# Fitting a nanobody to a HigA antidote protein

The starting design is a nanobody that lies against its target, a HigA-family addiction module antidote protein from Coriobacteriia, using its framework as well as its CDR loops. All structures and binding outcomes here are computed predictions, not laboratory measurements.

Target sequence: MGISQYRLAKAIHKPQSAISDIVHGRRAITTEMAWLLSQALGTTPQFWLNLETTYQLKTFDTTAMPQVVAL

Starting nanobody: QVQLQESGGGLVQAGGSLRLSCAASGNISSDEPMGWYRQAPGKEREFVAAIFRGGLTLYADSVKGRFTISRDNAKNTVYLQMNSLKPEDTAVYYCASDSSPYWGQGTQVTVSS

Folding the sequences together gives this model.
Amino acid sequence: MGISQYRLAKAIHKPQSAISDIVHGRRAITTEMAWLLSQALGTTPQFWLNLETTYQLKTFDTTAMPQVVAL
Amino acid sequence: QVQLQESGGGLVQAGGSLRLSCAASGNISSDEPMGWYRQAPGKEREFVAAIFRGGLTLYADSVKGRFTISRDNAKNTVYLQMNSLKPEDTAVYYCASDSSPYWGQGTQVTVSS
């Protein structure tokens, strides 16, 4: 019951490289792509967007950020 | 509302196997999309595998044929059977579900050569 990245790319009318880049983290998951994936795979768009935002938060480098004092 | 807990990670030699589990608690449907991604230090995140409604699966090309995702709906648990492990599979593995805005705490997999 598995599908290939190739068949997924065809289903959403995108080149296979777009799917491969997202899978390997070379390309951020946009709202457009999240919606397309959600339609093809029966998810919410949030499933894909949450992957992107969780990744960005986990990799955010705070060492260059200014100190912020809580109000 | 949905909480996810990963387990099953550890240290294993190249060529070995591990089975990861992701237990979901809270108000989760029995056929909810769930999946795995991984992150190694200094590397980009990588989608690994997911299981969707009706049992449809998607694998990253890098793991296809070596990893198998499965689900036990009675336990609201998704498994990732990882065979023929390679050092490049070393990462923290995270679980996600369609109804949770958060991924779990992650489980470390370390593959030694």
């Amino acid at each position: 019951m598995g599908i290939s990245q190739y068949r997924l790319a065809k289903a959403i009318h995108k080149p296979q490289s777009a799917i491969s880049d997202i899978v390997h983290g070379r390309r951020a998951i946009t709202t457009e792509m999240a919606w397309l994936l959600s339609q093809a795979l029966g998810t919410t768009p949030q499933f894909w967007l949450n992957l992107e935002t969780t990744y960005q938060l986990k990799t955010f480098d705070t060492t260059a950020m200014p100190q912020v004092v809580a109000l | 509302q949905v909480q996810l807990q990963e387990s099953g990670g550890g240290l294993v030699q190249a060529g070995g196997s591990l089975r990861l589990s992701c237990a979901a608690s809270g108000n989760i449907s029995s056929d909810e999309p769930m999946g795995w991604y991984r992150q190694a230090p200094g590397k980009e995140r990588e989608f690994v595998a997911a299981i969707f409604r009706g049992g449809l699966t998607l694998y990253a090309d890098s793991v296809k044929g070596r990893f198998t995702i499965s689900r036990d709906n009675a336990k609201n648990t998704v498994y990732l059977q990882m065979n023929s492990l390679k050092p490049e599979d070393t990462a923290v593995y995270y679980c996600a579900s369609d109804s949770s805005p958060y991924w779990g705490q992650g489980t470390q997999v370390t593959v030694s050569s």

Numbering is sequential along each chain, with no antibody scheme. The binder's Arg45 forms a salt bridge with target Glu52, its Phe52 rests on target Leu41, Thr43 and Trp48, and its CDR2 backbone pairs with the target's N-terminus. Each candidate adds mutations to the reference, the best nanobody so far.

## CDR1, CDR3 and the region around target Phe47

What do M34L and S100Q do, given that Met34 only grazes target Phe47, and Ser100 target Asn50?

Predicted affinity decreases sharply. The model cannot place this candidate reliably, and such faint original contacts do not explain why.

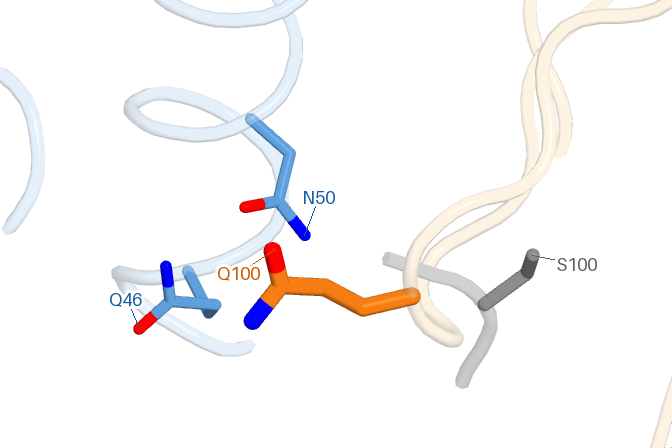
S100Q near target Gln46 and Asn50, with the old side chain gray, the new one orange and target residues blue. These views use one predicted model apiece and draw its polar contacts as dashes; the text follows the consensus of the predictions, so the two can differ.

Binder Pro33 rests on target Thr43, while Pro101 skims target Asn50 and Thr54. How do P33V and P101W fare?

They are predicted to destabilize the complex greatly. No dependable pose emerges; the rigid prolines may help shape their loops.

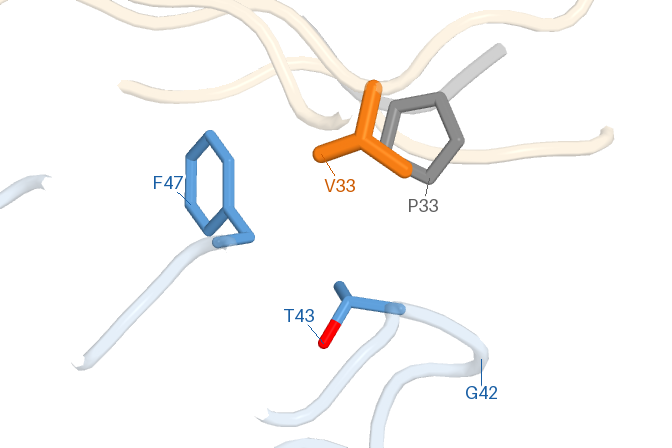
P33V beside target Gly42, Thr43 and Phe47.

What about S97Y with D98E? Ser97 brushes target Phe47, while Asp98 hydrogen-bonds to target Thr44 and lies against Thr43 and Phe47.

The predicted effect is strongly negative, leaving the pose uncertain. Glutamate may be too long for those bonds, or tyrosine too bulky.

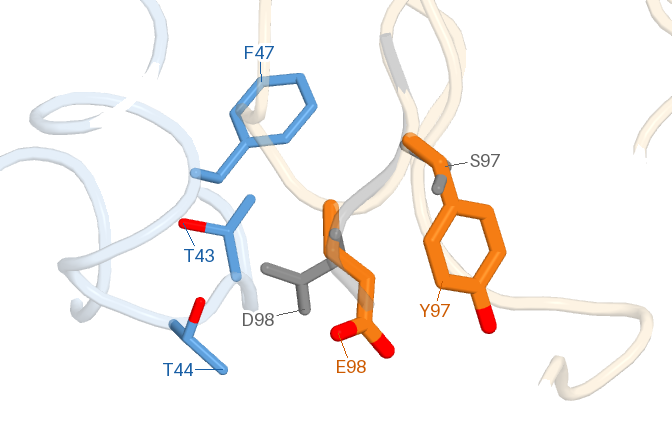
D98E and S97Y, overlaid on the reference pose, with target Thr43, Thr44 and Phe47.

Binder Arg53 hydrogen-bonds to the backbone of target Gly42. What follows from R53M together with S97I, at the edge of target Phe47?

This candidate is far less likely to bind, by the model, and has no reliable placement. Methionine cannot supply arginine's hydrogen bond, though Ile97 may also contribute.

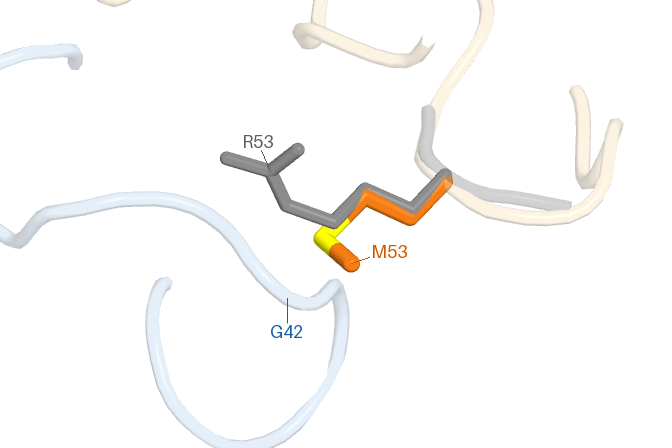
R53M beside target Gly42.

## CDR2 and the target's N-terminus

What happens with T57Y and Y59L? Thr57 makes backbone hydrogen bonds with target Met1 and Ile3, and Tyr59 just reaches target Gln5.

Predicted binding is improved, and both mutations enter the reference. Tyr57 keeps the backbone bonds and adds packing against target Met1 and Gly2, while binder Gly55 gains a backbone bond to Met1. Leu59 stays peripheral. The new ring may steady the paired backbones, although neither mutation is tested alone.

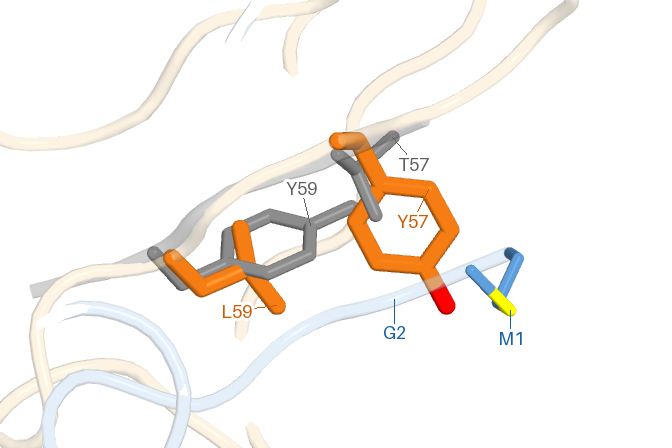
T57Y and Y59L with target Met1 and Gly2.

Binder Leu58 lies against target Gln5, and Ala96 hardly meets target Phe47. How does the model respond to L58F with A96Y?

Predicted affinity decreases steeply. With no trustworthy structure, crowding by two larger rings in this setting is only a guess.

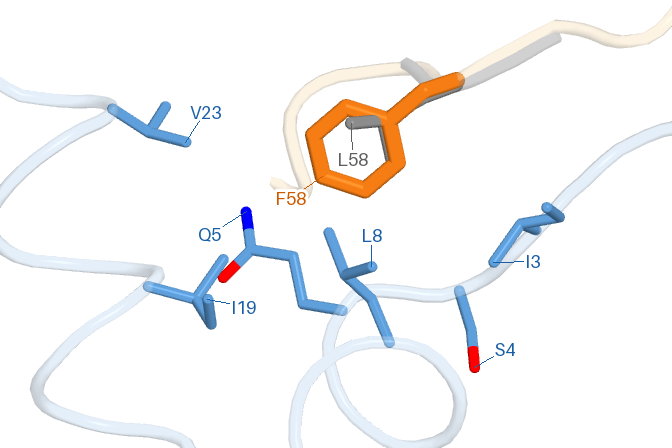
L58F among target Ile3, Ser4, Gln5, Leu8, Ile19 and Val23.

Suppose L58F comes instead with L56S, replacing a leucine that contacts target Met1 and Ile3. What then?

Predicted binding is essentially unchanged, so the reference stays. Phe58 reaches target Val23 as well as Gln5, but Ser56 makes little contact and binder Gly55 loses its backbone bond. Gains and losses may cancel.

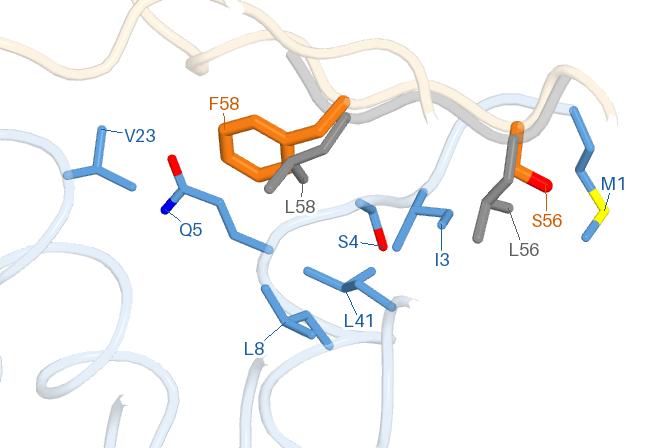
L58F and L56S near target Met1, Ile3, Gln5 and Val23.

What comes of F52L and Y57L, when Phe52 covers target Leu41, Thr43 and Trp48, and Tyr57 covers target Met1 and Gly2?

The pair is predicted to destabilize the complex severely, and no clear pose results. Leucine is also hydrophobic, but may lack the broad surface needed at one or both sites.

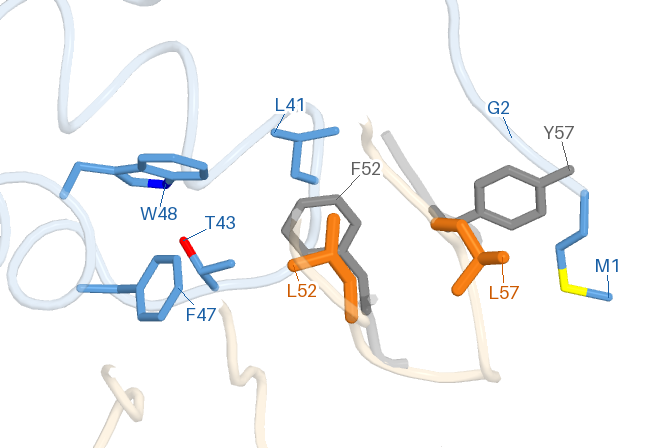
Y57L and F52L with target Met1, Gly2, Leu41, Thr43 and Trp48.

## The surface from target Met1 across to Leu51

How do P33L and A96N affect binding? Pro33 sits on target Thr43, and Ala96 lightly touches target Phe47.

Predicted binding is greatly reduced, and the arrangement is unresolved. Both substitutions of Pro33 accompany large losses, which suggests that the proline matters without isolating it.

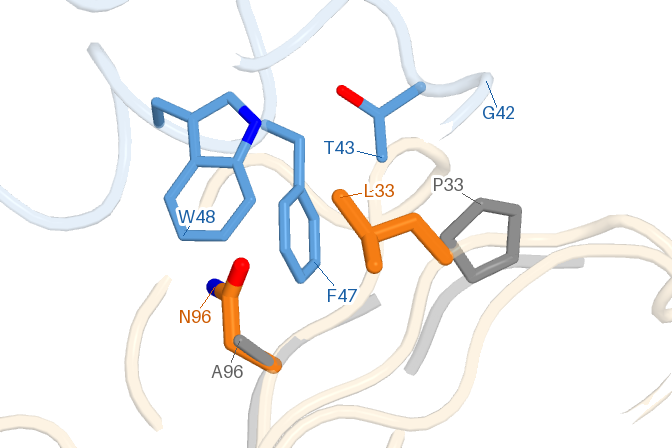
P33L and A96N, overlaid on the reference pose, near target Gly42, Thr43, Phe47 and Trp48.

Binder Gly55 bonds to the backbone of target Met1, and Leu56 leans on target Met1 and Ile3. What is the effect of G55S with L56W?

By the model, the nanobody becomes much less likely to bind. Its placement is doubtful; the turn may need backbone angles that suit glycine, or may lack room for tryptophan.

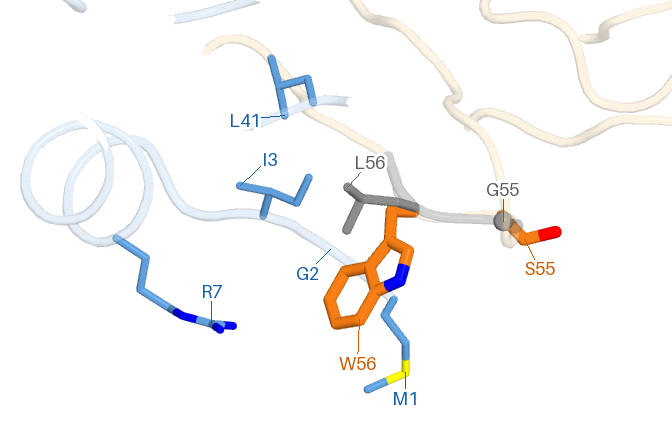
L56W and G55S near target Met1, Gly2, Ile3, Arg7 and Leu41.

What if G35L accompanies L58F? Gly35 scarcely contacts target Phe47, while Leu58 rests on target Gln5.

Predicted affinity increases, and this candidate becomes the reference. Leu35 packs against target Phe47, Trp48 and Leu51, and Phe58 against target Ser4, Gln5 and Val23, though hydrogen bonds to target Ile22 and Thr54 disappear elsewhere. Leucine plausibly fills a hydrophobic gap left by glycine. Since L58F brings no gain in its earlier pairings, Leu35 is a likely contributor, but the two may cooperate.

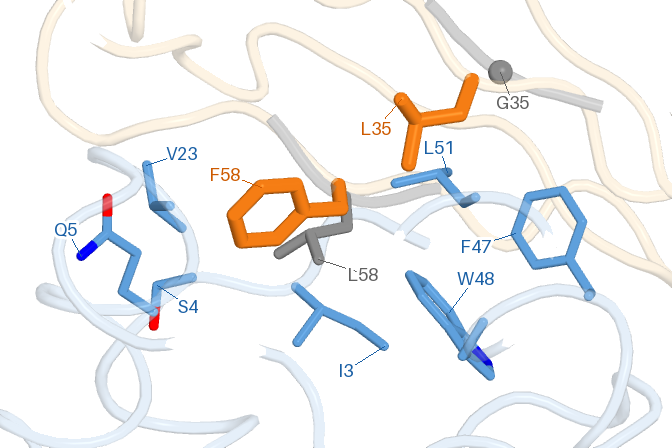
L58F and G35L with target Ser4, Gln5, Val23, Phe47, Trp48 and Leu51.

Binder Phe58 now spans target Ser4, Gln5 and Val23, and Gly55 still bonds to target Met1. Where do G55I and F58T lead?

The predicted effect is large and negative, with no convincing pose. Threonine probably cannot cover the ring's patch, and isoleucine may strain the turn.

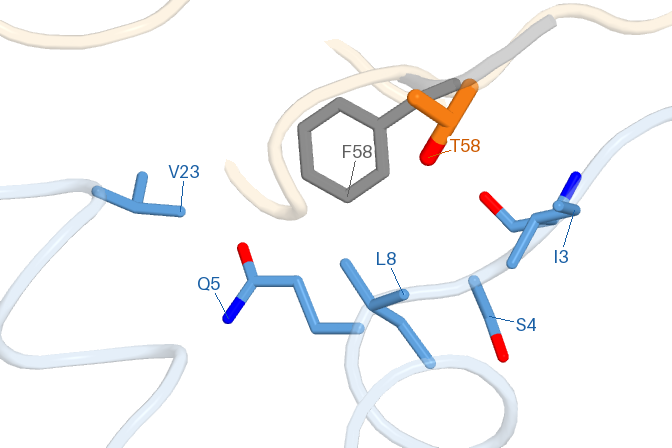
F58T, overlaid on the reference pose, with target Ile3, Ser4, Gln5, Leu8 and Val23.

How do L56S and A96Y behave here? Leu56 contacts target Met1, Ile3 and Leu41, whereas Ala96 only brushes target Phe47.

They are predicted to stabilize the complex, and both are carried forward. Tyr96 lies against target Phe47 and Leu51 and hydrogen-bonds to the Leu51 backbone, chemistry that suits a ring with a polar tip. Ser56 touches little, and bonds from binder Gly55 to target Met1 and from binder Asp98 to target Thr44 are lost. The earlier candidate with Tyr96 and Phe58 lacks only Leu35 and Ser56, so one or both apparently make this combination workable.

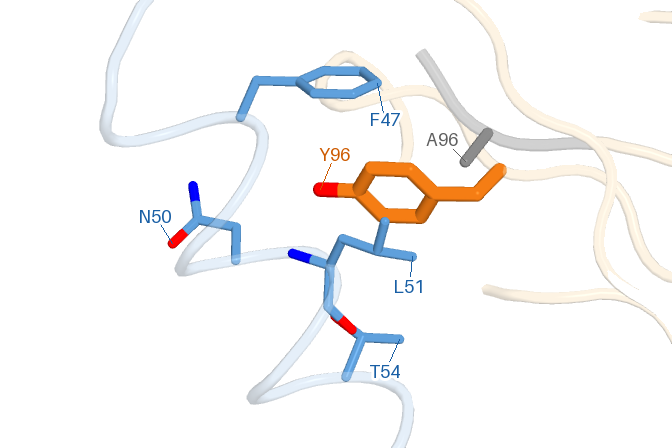
A96Y beside target Phe47, Asn50, Leu51 and Thr54.

With binder Gly55 now only grazing target Met1, and Tyr96 seated on target Phe47 and Leu51, what do G55W and Y96S do?

Predicted binding is sharply reduced, and the model settles on no firm pose. Serine is probably too small to replace tyrosine's packing. Every replacement of Gly55 also coincides with a large loss, though always alongside another mutation.

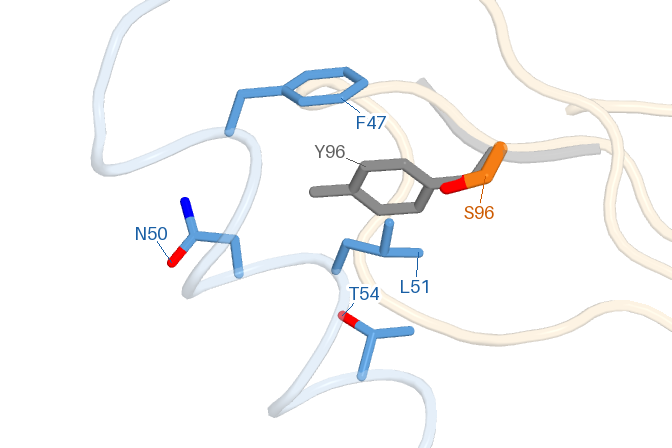
Y96S, overlaid on the reference pose, near target Phe47, Asn50, Leu51 and Thr54.

What results from F52T and F58W? Phe52 contacts target Leu41, Thr43 and Trp48, and Phe58 contacts target Ile3, Ser4, Gln5, Leu8 and Val23.

Predicted affinity decreases greatly. Trp58 reaches further, to target Ile19, Leu41 and Trp48. Thr52 hydrogen-bonds to the Leu41 backbone but gives up Thr43 and Trp48, and the binder's own Phe47 loses target Ile22, Ile29 and Leu51. The new contacts apparently cannot repay the lost aromatic packing.

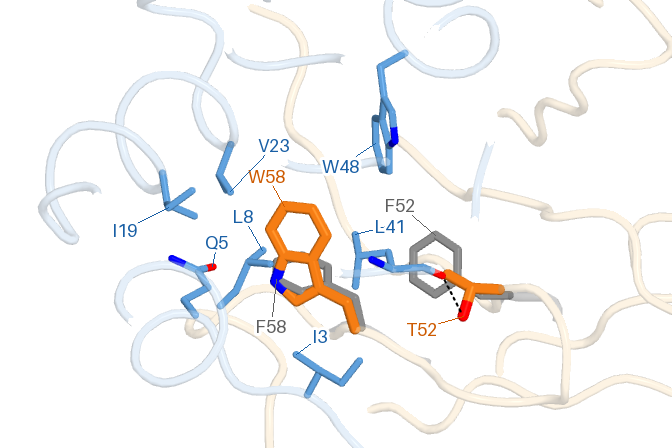
F58W and F52T among target Ile3, Leu8, Ile19, Val23, Leu41 and Trp48.

Binder Phe58 occupies that same patch, while Asp98 touches target Phe47 and hydrogen-bonds to target Asn50. How do F58I and D98P compare with the reference?

The model finds this candidate far less likely to bind and cannot position it with confidence. Isoleucine may cover too little surface, while proline lacks aspartate's bonding group and could distort CDR3.

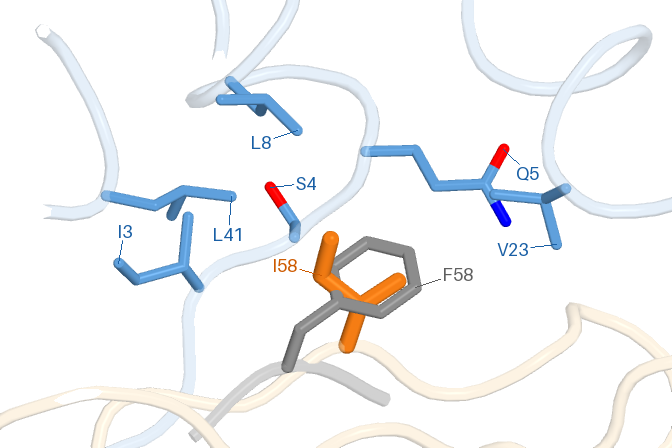
F58I near target Ile3, Ser4, Gln5, Leu8, Val23 and Leu41.

## The whole interface

The best design overall carries G35L, L56S, T57Y, L58F, Y59L and A96Y. Its predicted binding is greatly improved over the start, and its interface is modelled with confidence.

Final nanobody: QVQLQESGGGLVQAGGSLRLSCAASGNISSDEPMLWYRQAPGKEREFVAAIFRGGSYFLADSVKGRFTISRDNAKNTVYLQMNSLKPEDTAVYYCYSDSSPYWGQGTQVTVSS

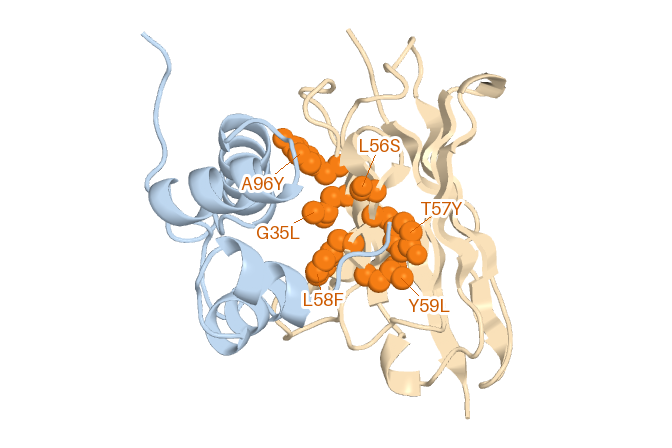
The final complex, with the target pale blue, the binder pale orange and side chains that differ from the start as orange spheres.

The predictions favor hydrophobic cover for target Phe47, Trp48 and Leu51, supplied by leucine at binder position 35 and, in its company, tyrosine at 96. In CDR2 they favor phenylalanines at 52 and 58, and Tyr57 paired through its backbone with the target's N-terminus; position 56 can be small. In the framework, the favored design keeps Arg45's salt bridge to target Glu52 and binder Phe47's contact with target Val23.

Because the mutations come in pairs, the warnings are tentative. The predictions argue against replacing binder Pro33, Gly55 or Asp98, enlarging Ser97, or trading the aromatic rings at 52, 57, 58 and 96 for smaller side chains.